Engineer: How does a nanobody grip a surface where bulky tryptophans and a leucine lie among charged side chains? It has to cover the greasy parts without stranding a charge.

Analyst: That is the problem at this largely beta-strand site on FAD:protein FMN transferase from Myxococcota. All structures and binding outcomes here are computed, and none has been measured.

Engineer: The target is: MAAAAPLPPRIRRTLELVYGVPGVTAARVWQWHNCVAVGVRPSSACAPAELLGRVEAAVSGLREADETWDFGLLDA

The starting nanobody is: QLQLVESGGGLVQAGGSMRLSCAASGSLSSDVVGWHRQAPGKQRELVAAILDSIPFYDDSVKGRFTISRDNTKNTVYLQMNSLKVEDTAVYYCARWNDGSNYFDYWGQGTQVTVSS

The predicted pose of the binder on its target:
């Protein structure tokens, strides 16, 4: 039986920044090579597109030059 | 055991379109599902992946391929447009295991051949 792997430090840090954005009720970050996906679930009071813009801004300092970051909404 | 079955491959002329399907024997909701391809003599490489409804693409296919998911059918799709000879490969779908940080279930693949 394989134990769950600990979160990579970068994924954990990205999640910390995402959860710091008001209106995020759930978040998931996935990375494969140079691709990073950030999914969030907005609170009912938040406009989703506005929330995604704030999330992207919050994590912008983590981006490396050769990476592709994509942001979107988690399914309900 | 989760099983993944790819379909939709075949022969297509360059510039053409093709849609691949990955049907799962169980729920794929909340899973990351990836489409990989392997050309003869090359390493298998990720082409596209989807987290919930959030797609990801390798730069070589961005703007040409679209990944999507229909959870009511436990199926993930790869729409391939503007196909090039270089897209010729066996295409595999795979499910990501968050616990191991690894794609752990793989389909048997579907051949896509793009002729010039």

Analyst: Numbering runs sequentially along each chain, not by an antibody scheme. Each design is compared with the working design, the best so far.

Engineer: Which direction does binding move with I54M and W96Y?

Analyst: Nowhere; predicted binding stays about flat, so neither is kept. In CDR2, Ile54 rests on target Gly72, while methionine also reaches target Val38 and Phe71. In CDR3, Trp96 touches target Trp30 and Trp32, but the smaller tyrosine loses Trp32. Binder Leu46 and Phe103 pick up target Trp30, and binder Asn101 meets target Pro8. Gains and losses may cancel.

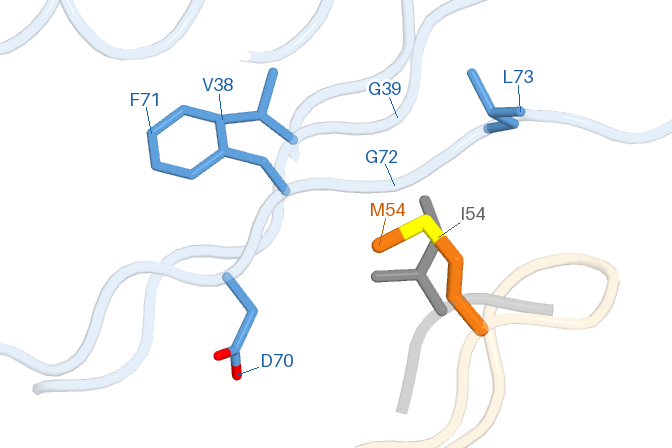
I54M near target Val38, Phe71 and Gly72, with the old side chain gray, the new one orange and target residues blue. Here and below, any dashes link polar atoms that lie close in one sampled model; the description keeps to bonds found in a majority of the models.

Engineer: Is G99E expected to increase affinity?

Analyst: No; it is expected to stay about level. Gly99 in CDR3 makes a backbone-to-backbone hydrogen bond with target Ala5, whereas glutamate only grazes target Ala4 and Ala5. Binder Phe103 gains target Trp30. Glycine stays.

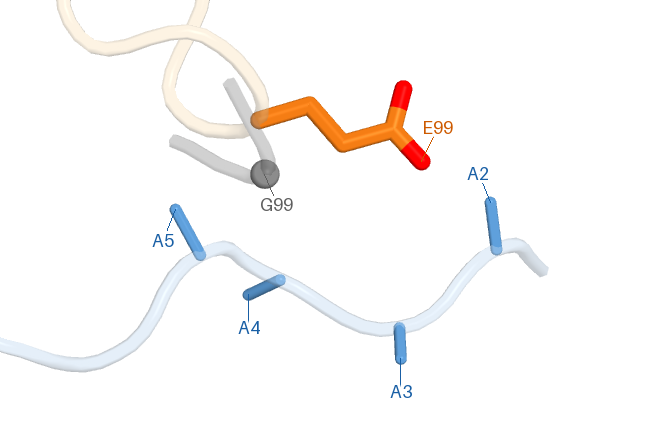
G99E beside target Ala4 and Ala5.

Engineer: Briefly, what do D98E and F103L do to binding?

Analyst: They are predicted to impair it and are dropped. In CDR3, Asp98 forms a salt bridge with target Arg28, and Phe103 lies against target Trp32. The new complex cannot be placed reliably, so the longer acid, the missing ring or both could be responsible.

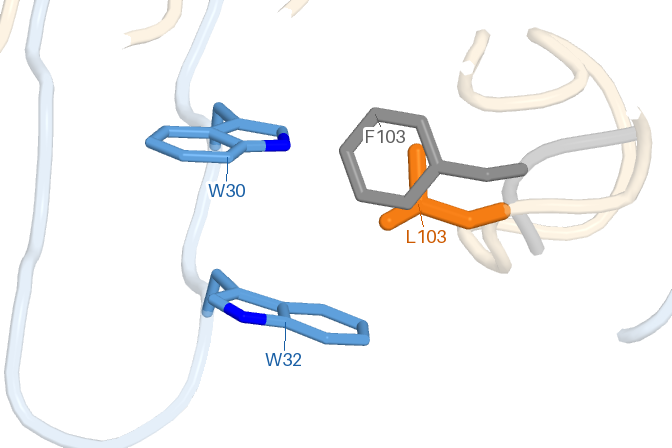
F103L with target Trp30 and Trp32.

Engineer: Explain how D52L and F103I change binding.

Analyst: They erode predicted binding, so both are discarded. Asp52 in CDR2 sits against target Leu74 and Asp75, hydrogen bonding to the latter's backbone despite their like charges. Leucine removes that carboxylate, and isoleucine removes the ring facing target Trp32. No dependable structure emerges, and the effects cannot be separated.

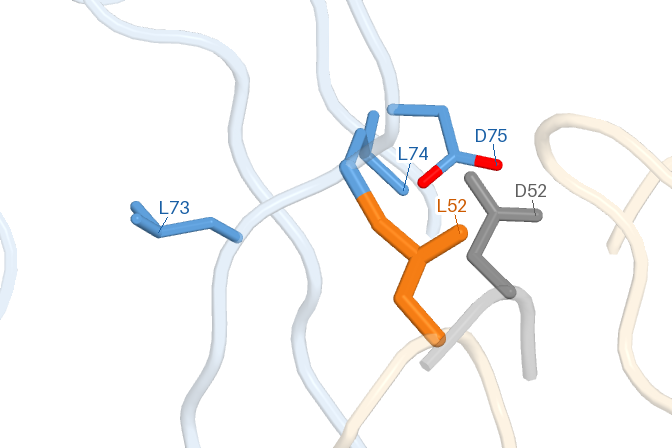
D52L near target Leu73, Leu74 and Asp75.

Engineer: Does D52E leave binding better or worse than the working design?

Analyst: Neither; it is modelled as about equal. Glutamate keeps the charge, the contact with target Leu74 and the bond to target Asp75's backbone, though it no longer packs against Asp75. A longer acid seems tolerated, but aspartate stays.

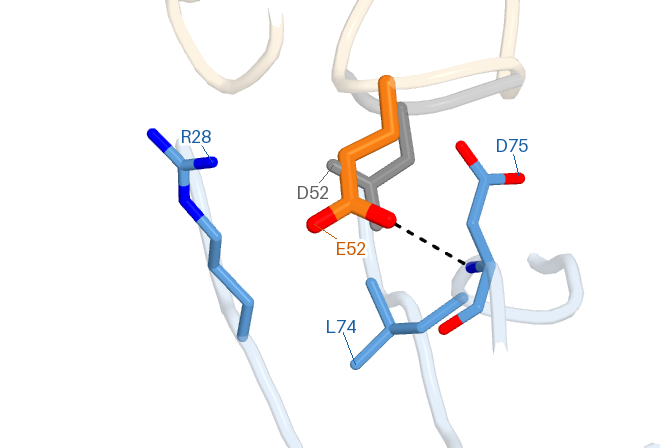
D52E with target Arg28, Leu74 and Asp75.

Engineer: Which way does binding move with L51F?

Analyst: Downward, in the prediction. Leu51 in CDR2 leans on target Arg28, whose stem offers a nonpolar surface. A rigid ring may fit poorly there, though the new arrangement is too uncertain to show it. Leucine stays.

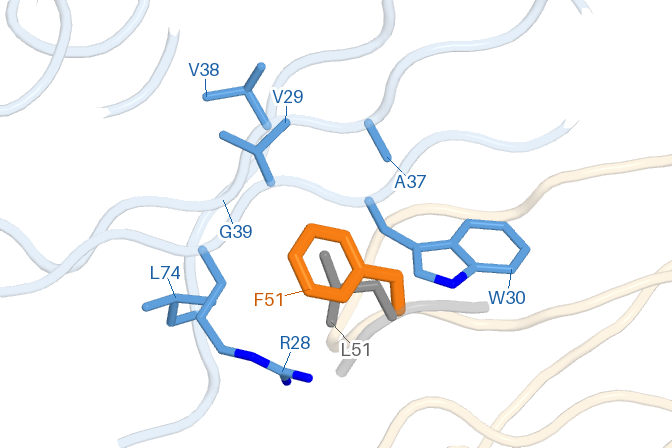
L51F among target Arg28, Trp30, Ala37 and Leu74.

Engineer: Is G99A expected to increase affinity?

Analyst: No real shift is expected, and it is not kept. Alanine gives up glycine's backbone bond to target Ala5 and merely brushes that residue. Together with G99E, this suggests the bond contributes little.

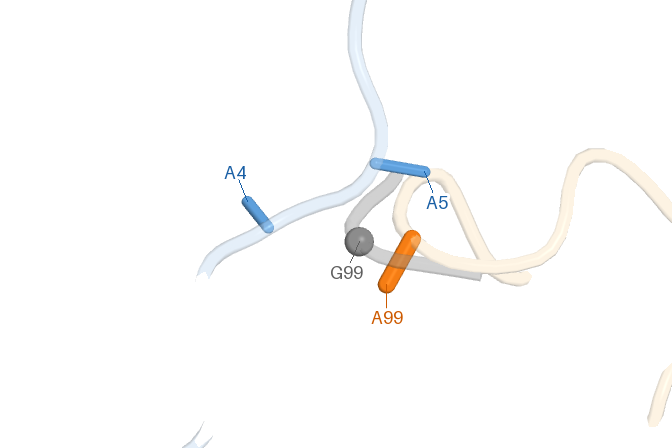
G99A beside target Ala4 and Ala5.

Engineer: Briefly, S30G with F56L?

Analyst: They improve predicted binding, and both enter the working design. Position 30 in CDR1 keeps its backbone hydrogen bond to target Arg28, which needs no side chain. In CDR2, Phe56 touches target Trp30, while leucine also reaches target Cys35, Val36 and Ala37. Binder Asp59 gains a hydrogen bond to target Thr68 and binder Phe103 meets Trp30, though binder Asp52 leaves target Leu74. Broader packing may help, but neither change can take sole credit.

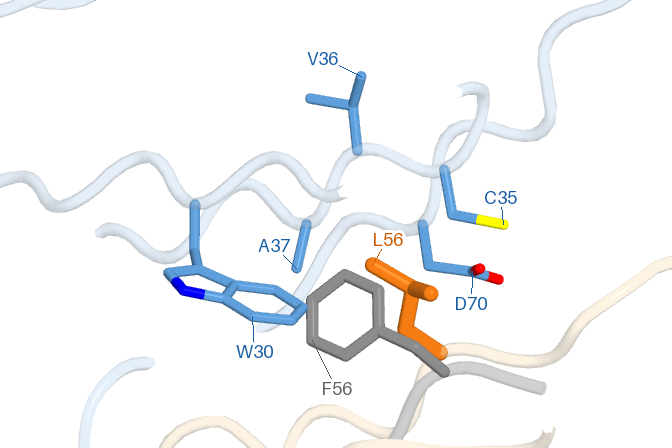
F56L with target Trp30, Cys35, Val36 and Ala37.

Engineer: Explain how L56Y changes binding.

Analyst: It boosts predicted binding greatly and is carried forward. Tyrosine keeps target Trp30 and Cys35, trading Val36 and Ala37 for Trp32. A ring lying against both tryptophans plausibly suits their broad aromatic surfaces. Nearby, binder Leu51 and Asp52 gain target Leu74, and binder Ser53 moves its hydrogen bond from target Asp75 to the backbone of target Leu73. The contacts just gained by binder Asp59 and Phe103 disappear, so they look dispensable.

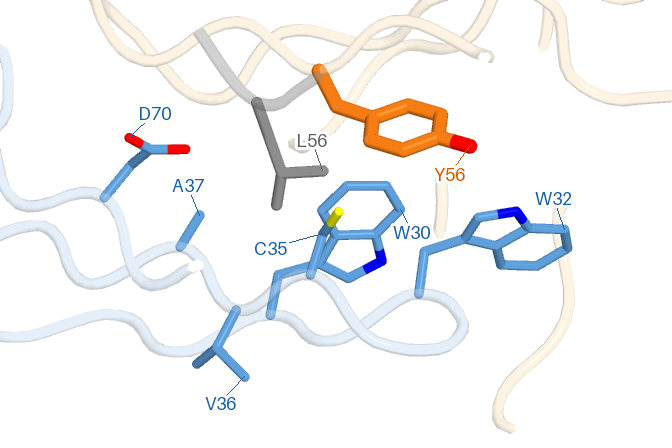
L56Y with target Trp30, Trp32 and Cys35.

Engineer: Tell me whether L51V and G99I leave binding better or worse.

Analyst: Far worse, as modelled, so neither is kept. Leu51 spans target Arg28 and Leu74; the shorter valine meets target Trp30 and Ala37 instead. Ile99 loses the backbone bond to target Ala5. Earlier designs tolerate losing that bond, making valine the likelier cause, although isoleucine's branched bulk could also matter.

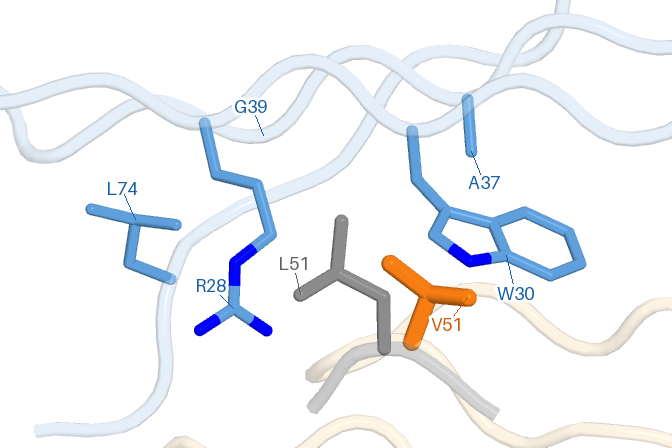
L51V among target Arg28, Trp30, Ala37 and Leu74.

Engineer: Which direction does binding move with V32I and D98L?

Analyst: It stays roughly flat in the prediction, and neither is adopted. Either side chain at CDR1 position 32 touches target Trp30. Leu98 replaces the salt bridge to target Arg28 with packing against Arg28 and Trp30, while binder Ile54 loses a contact with target Asp70. Nonpolar contact may compensate for the charge pair.

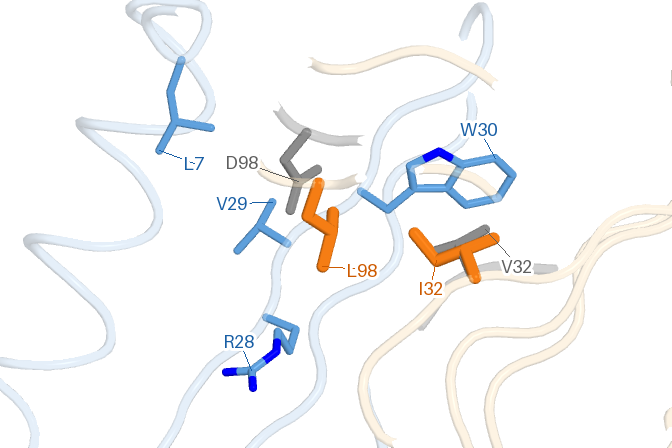
D98L and V32I near target Arg28 and Trp30.

Engineer: Are S29L and Y56L expected to increase affinity?

Analyst: No; a large decrease is expected, and both are dropped. Ser29 in CDR1 skims target Asp75 and Ala76, and leucine there finds no lasting partner. Leu56 regains target Val36 and Ala37 but surrenders Trp32. Binder Leu51 loses target Leu74, and binder Ser53 its bond to target Leu73. Since this reverses L56Y, losing tyrosine probably explains much of the fall.

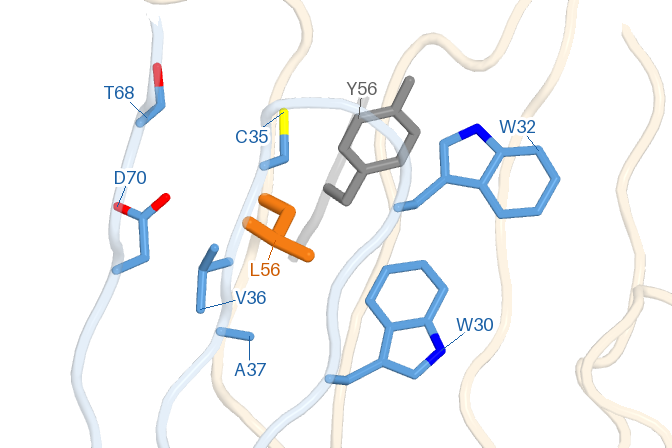
Y56L with target Trp30, Trp32, Val36 and Ala37.

Engineer: Briefly, D52K with N101A?

Analyst: They sharply impair predicted binding and are set aside. Lysine reverses the charge at the position bonded to target Asp75's backbone, while alanine trims a CDR3 asparagine that hardly reaches target Pro8. The charge reversal seems the stronger suspect, but there is no trustworthy geometry to inspect.

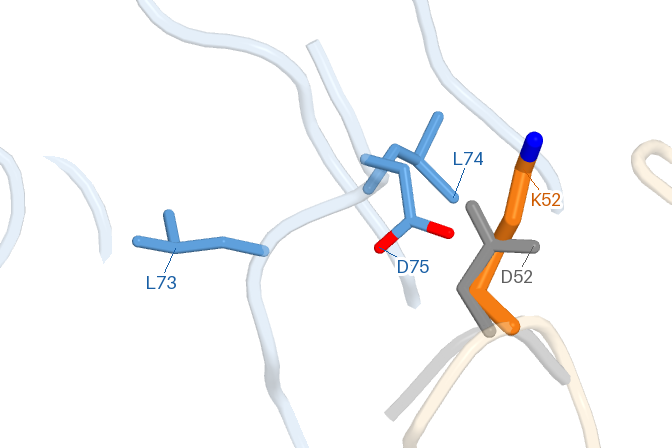
D52K near target Leu73, Leu74 and Asp75.

Engineer: How do L51V and W96F change binding?

Analyst: They erode computed binding severely, and neither stays. Both shrink side chains: Leu51 against target Arg28 and Leu74, and Trp96 against target Trp30 and Trp32. The new contacts are unresolved. Valine again accompanies a large loss, but phenylalanine's share is unknown.

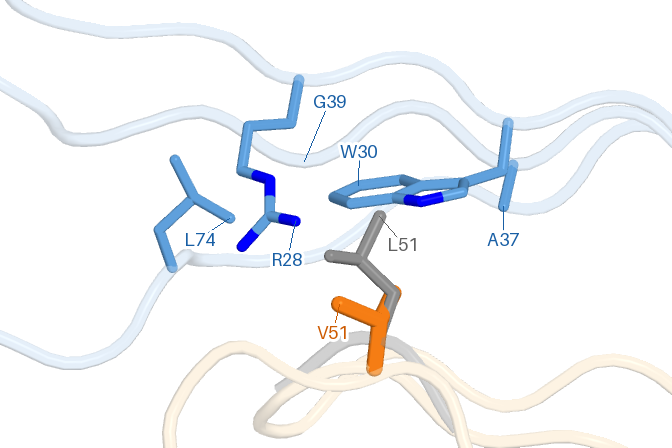
L51V with target Arg28, Trp30 and Leu74.

Engineer: Do L51I and S53D leave binding better or worse?

Analyst: Far worse, by prediction, so the working design stands. Isoleucine reshapes the side chain facing target Arg28 and Leu74. Aspartate puts a charge where serine bonds to target Leu73's backbone, and cannot donate a hydrogen bond as a hydroxyl can. Either might hurt; the complex is too uncertain to say.

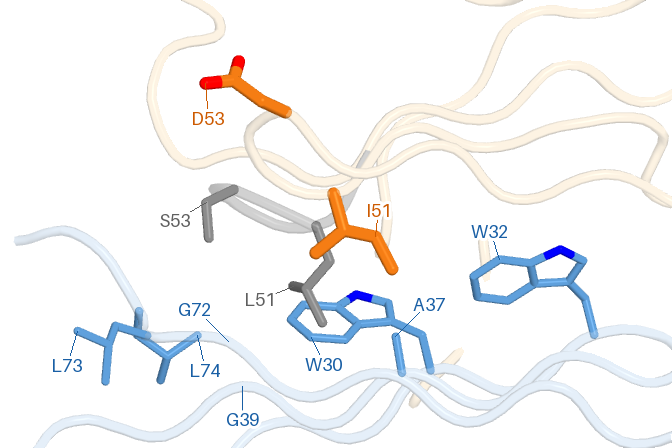
L51I and S53D near target Trp30, Leu73 and Leu74.

Engineer: Which direction does binding move with D52H?

Analyst: Steeply downward, as computed, so aspartate stays. This isolates the position that meets target Leu74 and Asp75, although histidine's own contacts cannot be assigned. With glutamate tolerated, I infer a preference for a carboxylate. The contacts do not explain why that holds beside another acid.

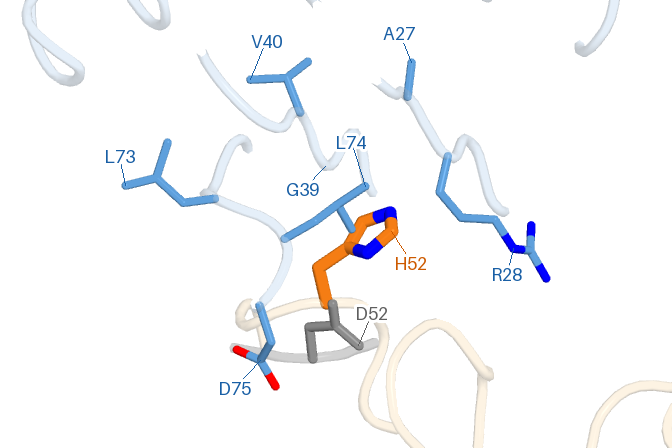
D52H laid onto the earlier design's pose, near target Arg28, Leu74 and Asp75.

Engineer: Are D31E and P55T expected to increase affinity?

Analyst: Yes, an increase is expected, and both join the working design. Asp31 in CDR1 has no stable partner, and glutamate only brushes target Arg28. Proline and threonine at CDR2 position 55 both just graze target Asp70. Elsewhere, binder Ser29 gains packing and a hydrogen bond with target Asp75, binder Tyr102 meets target Trp32, and binder Ile54 loses Asp70. The changed residues' own contacts explain little; perhaps the loops settle differently.

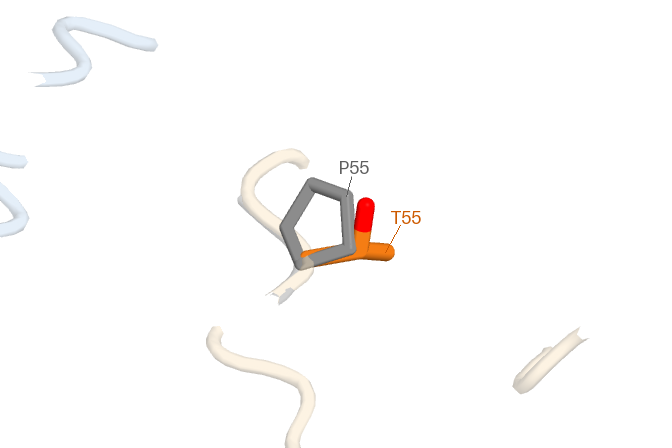
P55T, with no target residue close enough to be drawn.

Engineer: Briefly, A49W with D52K?

Analyst: They impair predicted binding heavily and are rejected. Ala49 in CDR2 sits against target Trp30, where tryptophan might crowd it, and lysine again replaces the acid beside target Leu74 and Asp75. Without a credible bound structure, both explanations remain guesses.

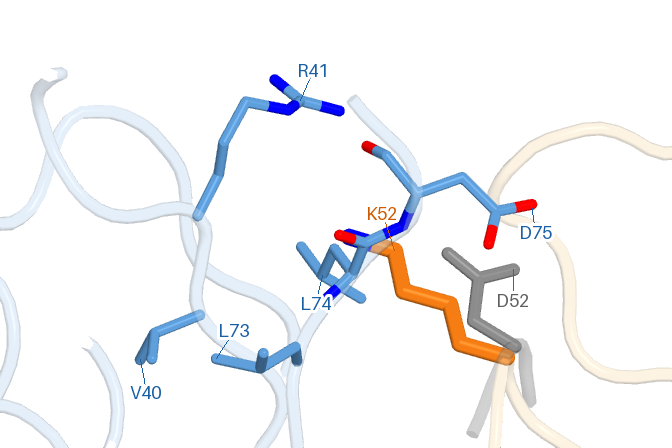
D52K laid onto the earlier design's pose, near target Arg41, Leu74 and Asp75.

Engineer: Which design comes out best overall?

Analyst: The one carrying S30G, D31E, P55T and F56Y. It is predicted to bind far better than the start, with a confidently modelled interface.

Its sequence is: QLQLVESGGGLVQAGGSMRLSCAASGSLSGEVVGWHRQAPGKQRELVAAILDSITYYDDSVKGRFTISRDNTKNTVYLQMNSLKVEDTAVYYCARWNDGSNYFDYWGQGTQVTVSS

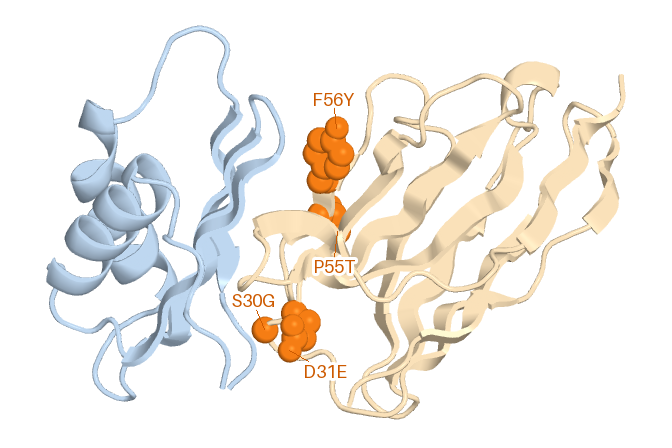
The whole final complex, with the target pale blue, the binder pale orange and side chains that differ from the start as orange spheres.

Engineer: So what does this target want from a binder?

Analyst: The predictions favor aromatic cover for target Trp30 and Trp32, most clearly from binder Tyr56. Binder Leu46, Trp96, Tyr102 and Phe103 share that patch, with the smaller Val32 and Ala49 alongside. They also favor binder Leu51 spanning target Arg28 and Leu74, and an acid at binder position 52, despite nearby target Asp75. In the final model, binder Ser53 bonds to target Leu73's backbone, while binder Ser29, Arg69 and Asn71 give Asp75 polar partners.

They disfavor phenylalanine at binder position 51, histidine at 52, and leucine in place of Tyr56. Valine or isoleucine at 51, leucine or lysine at 52, aspartate at 53, bulk at 49 and losing the ring at 103 also look risky, though only from paired changes. Binder positions 98 and 99 appear more forgiving, so the predictions put aromatic packing and the fit of CDR2 first.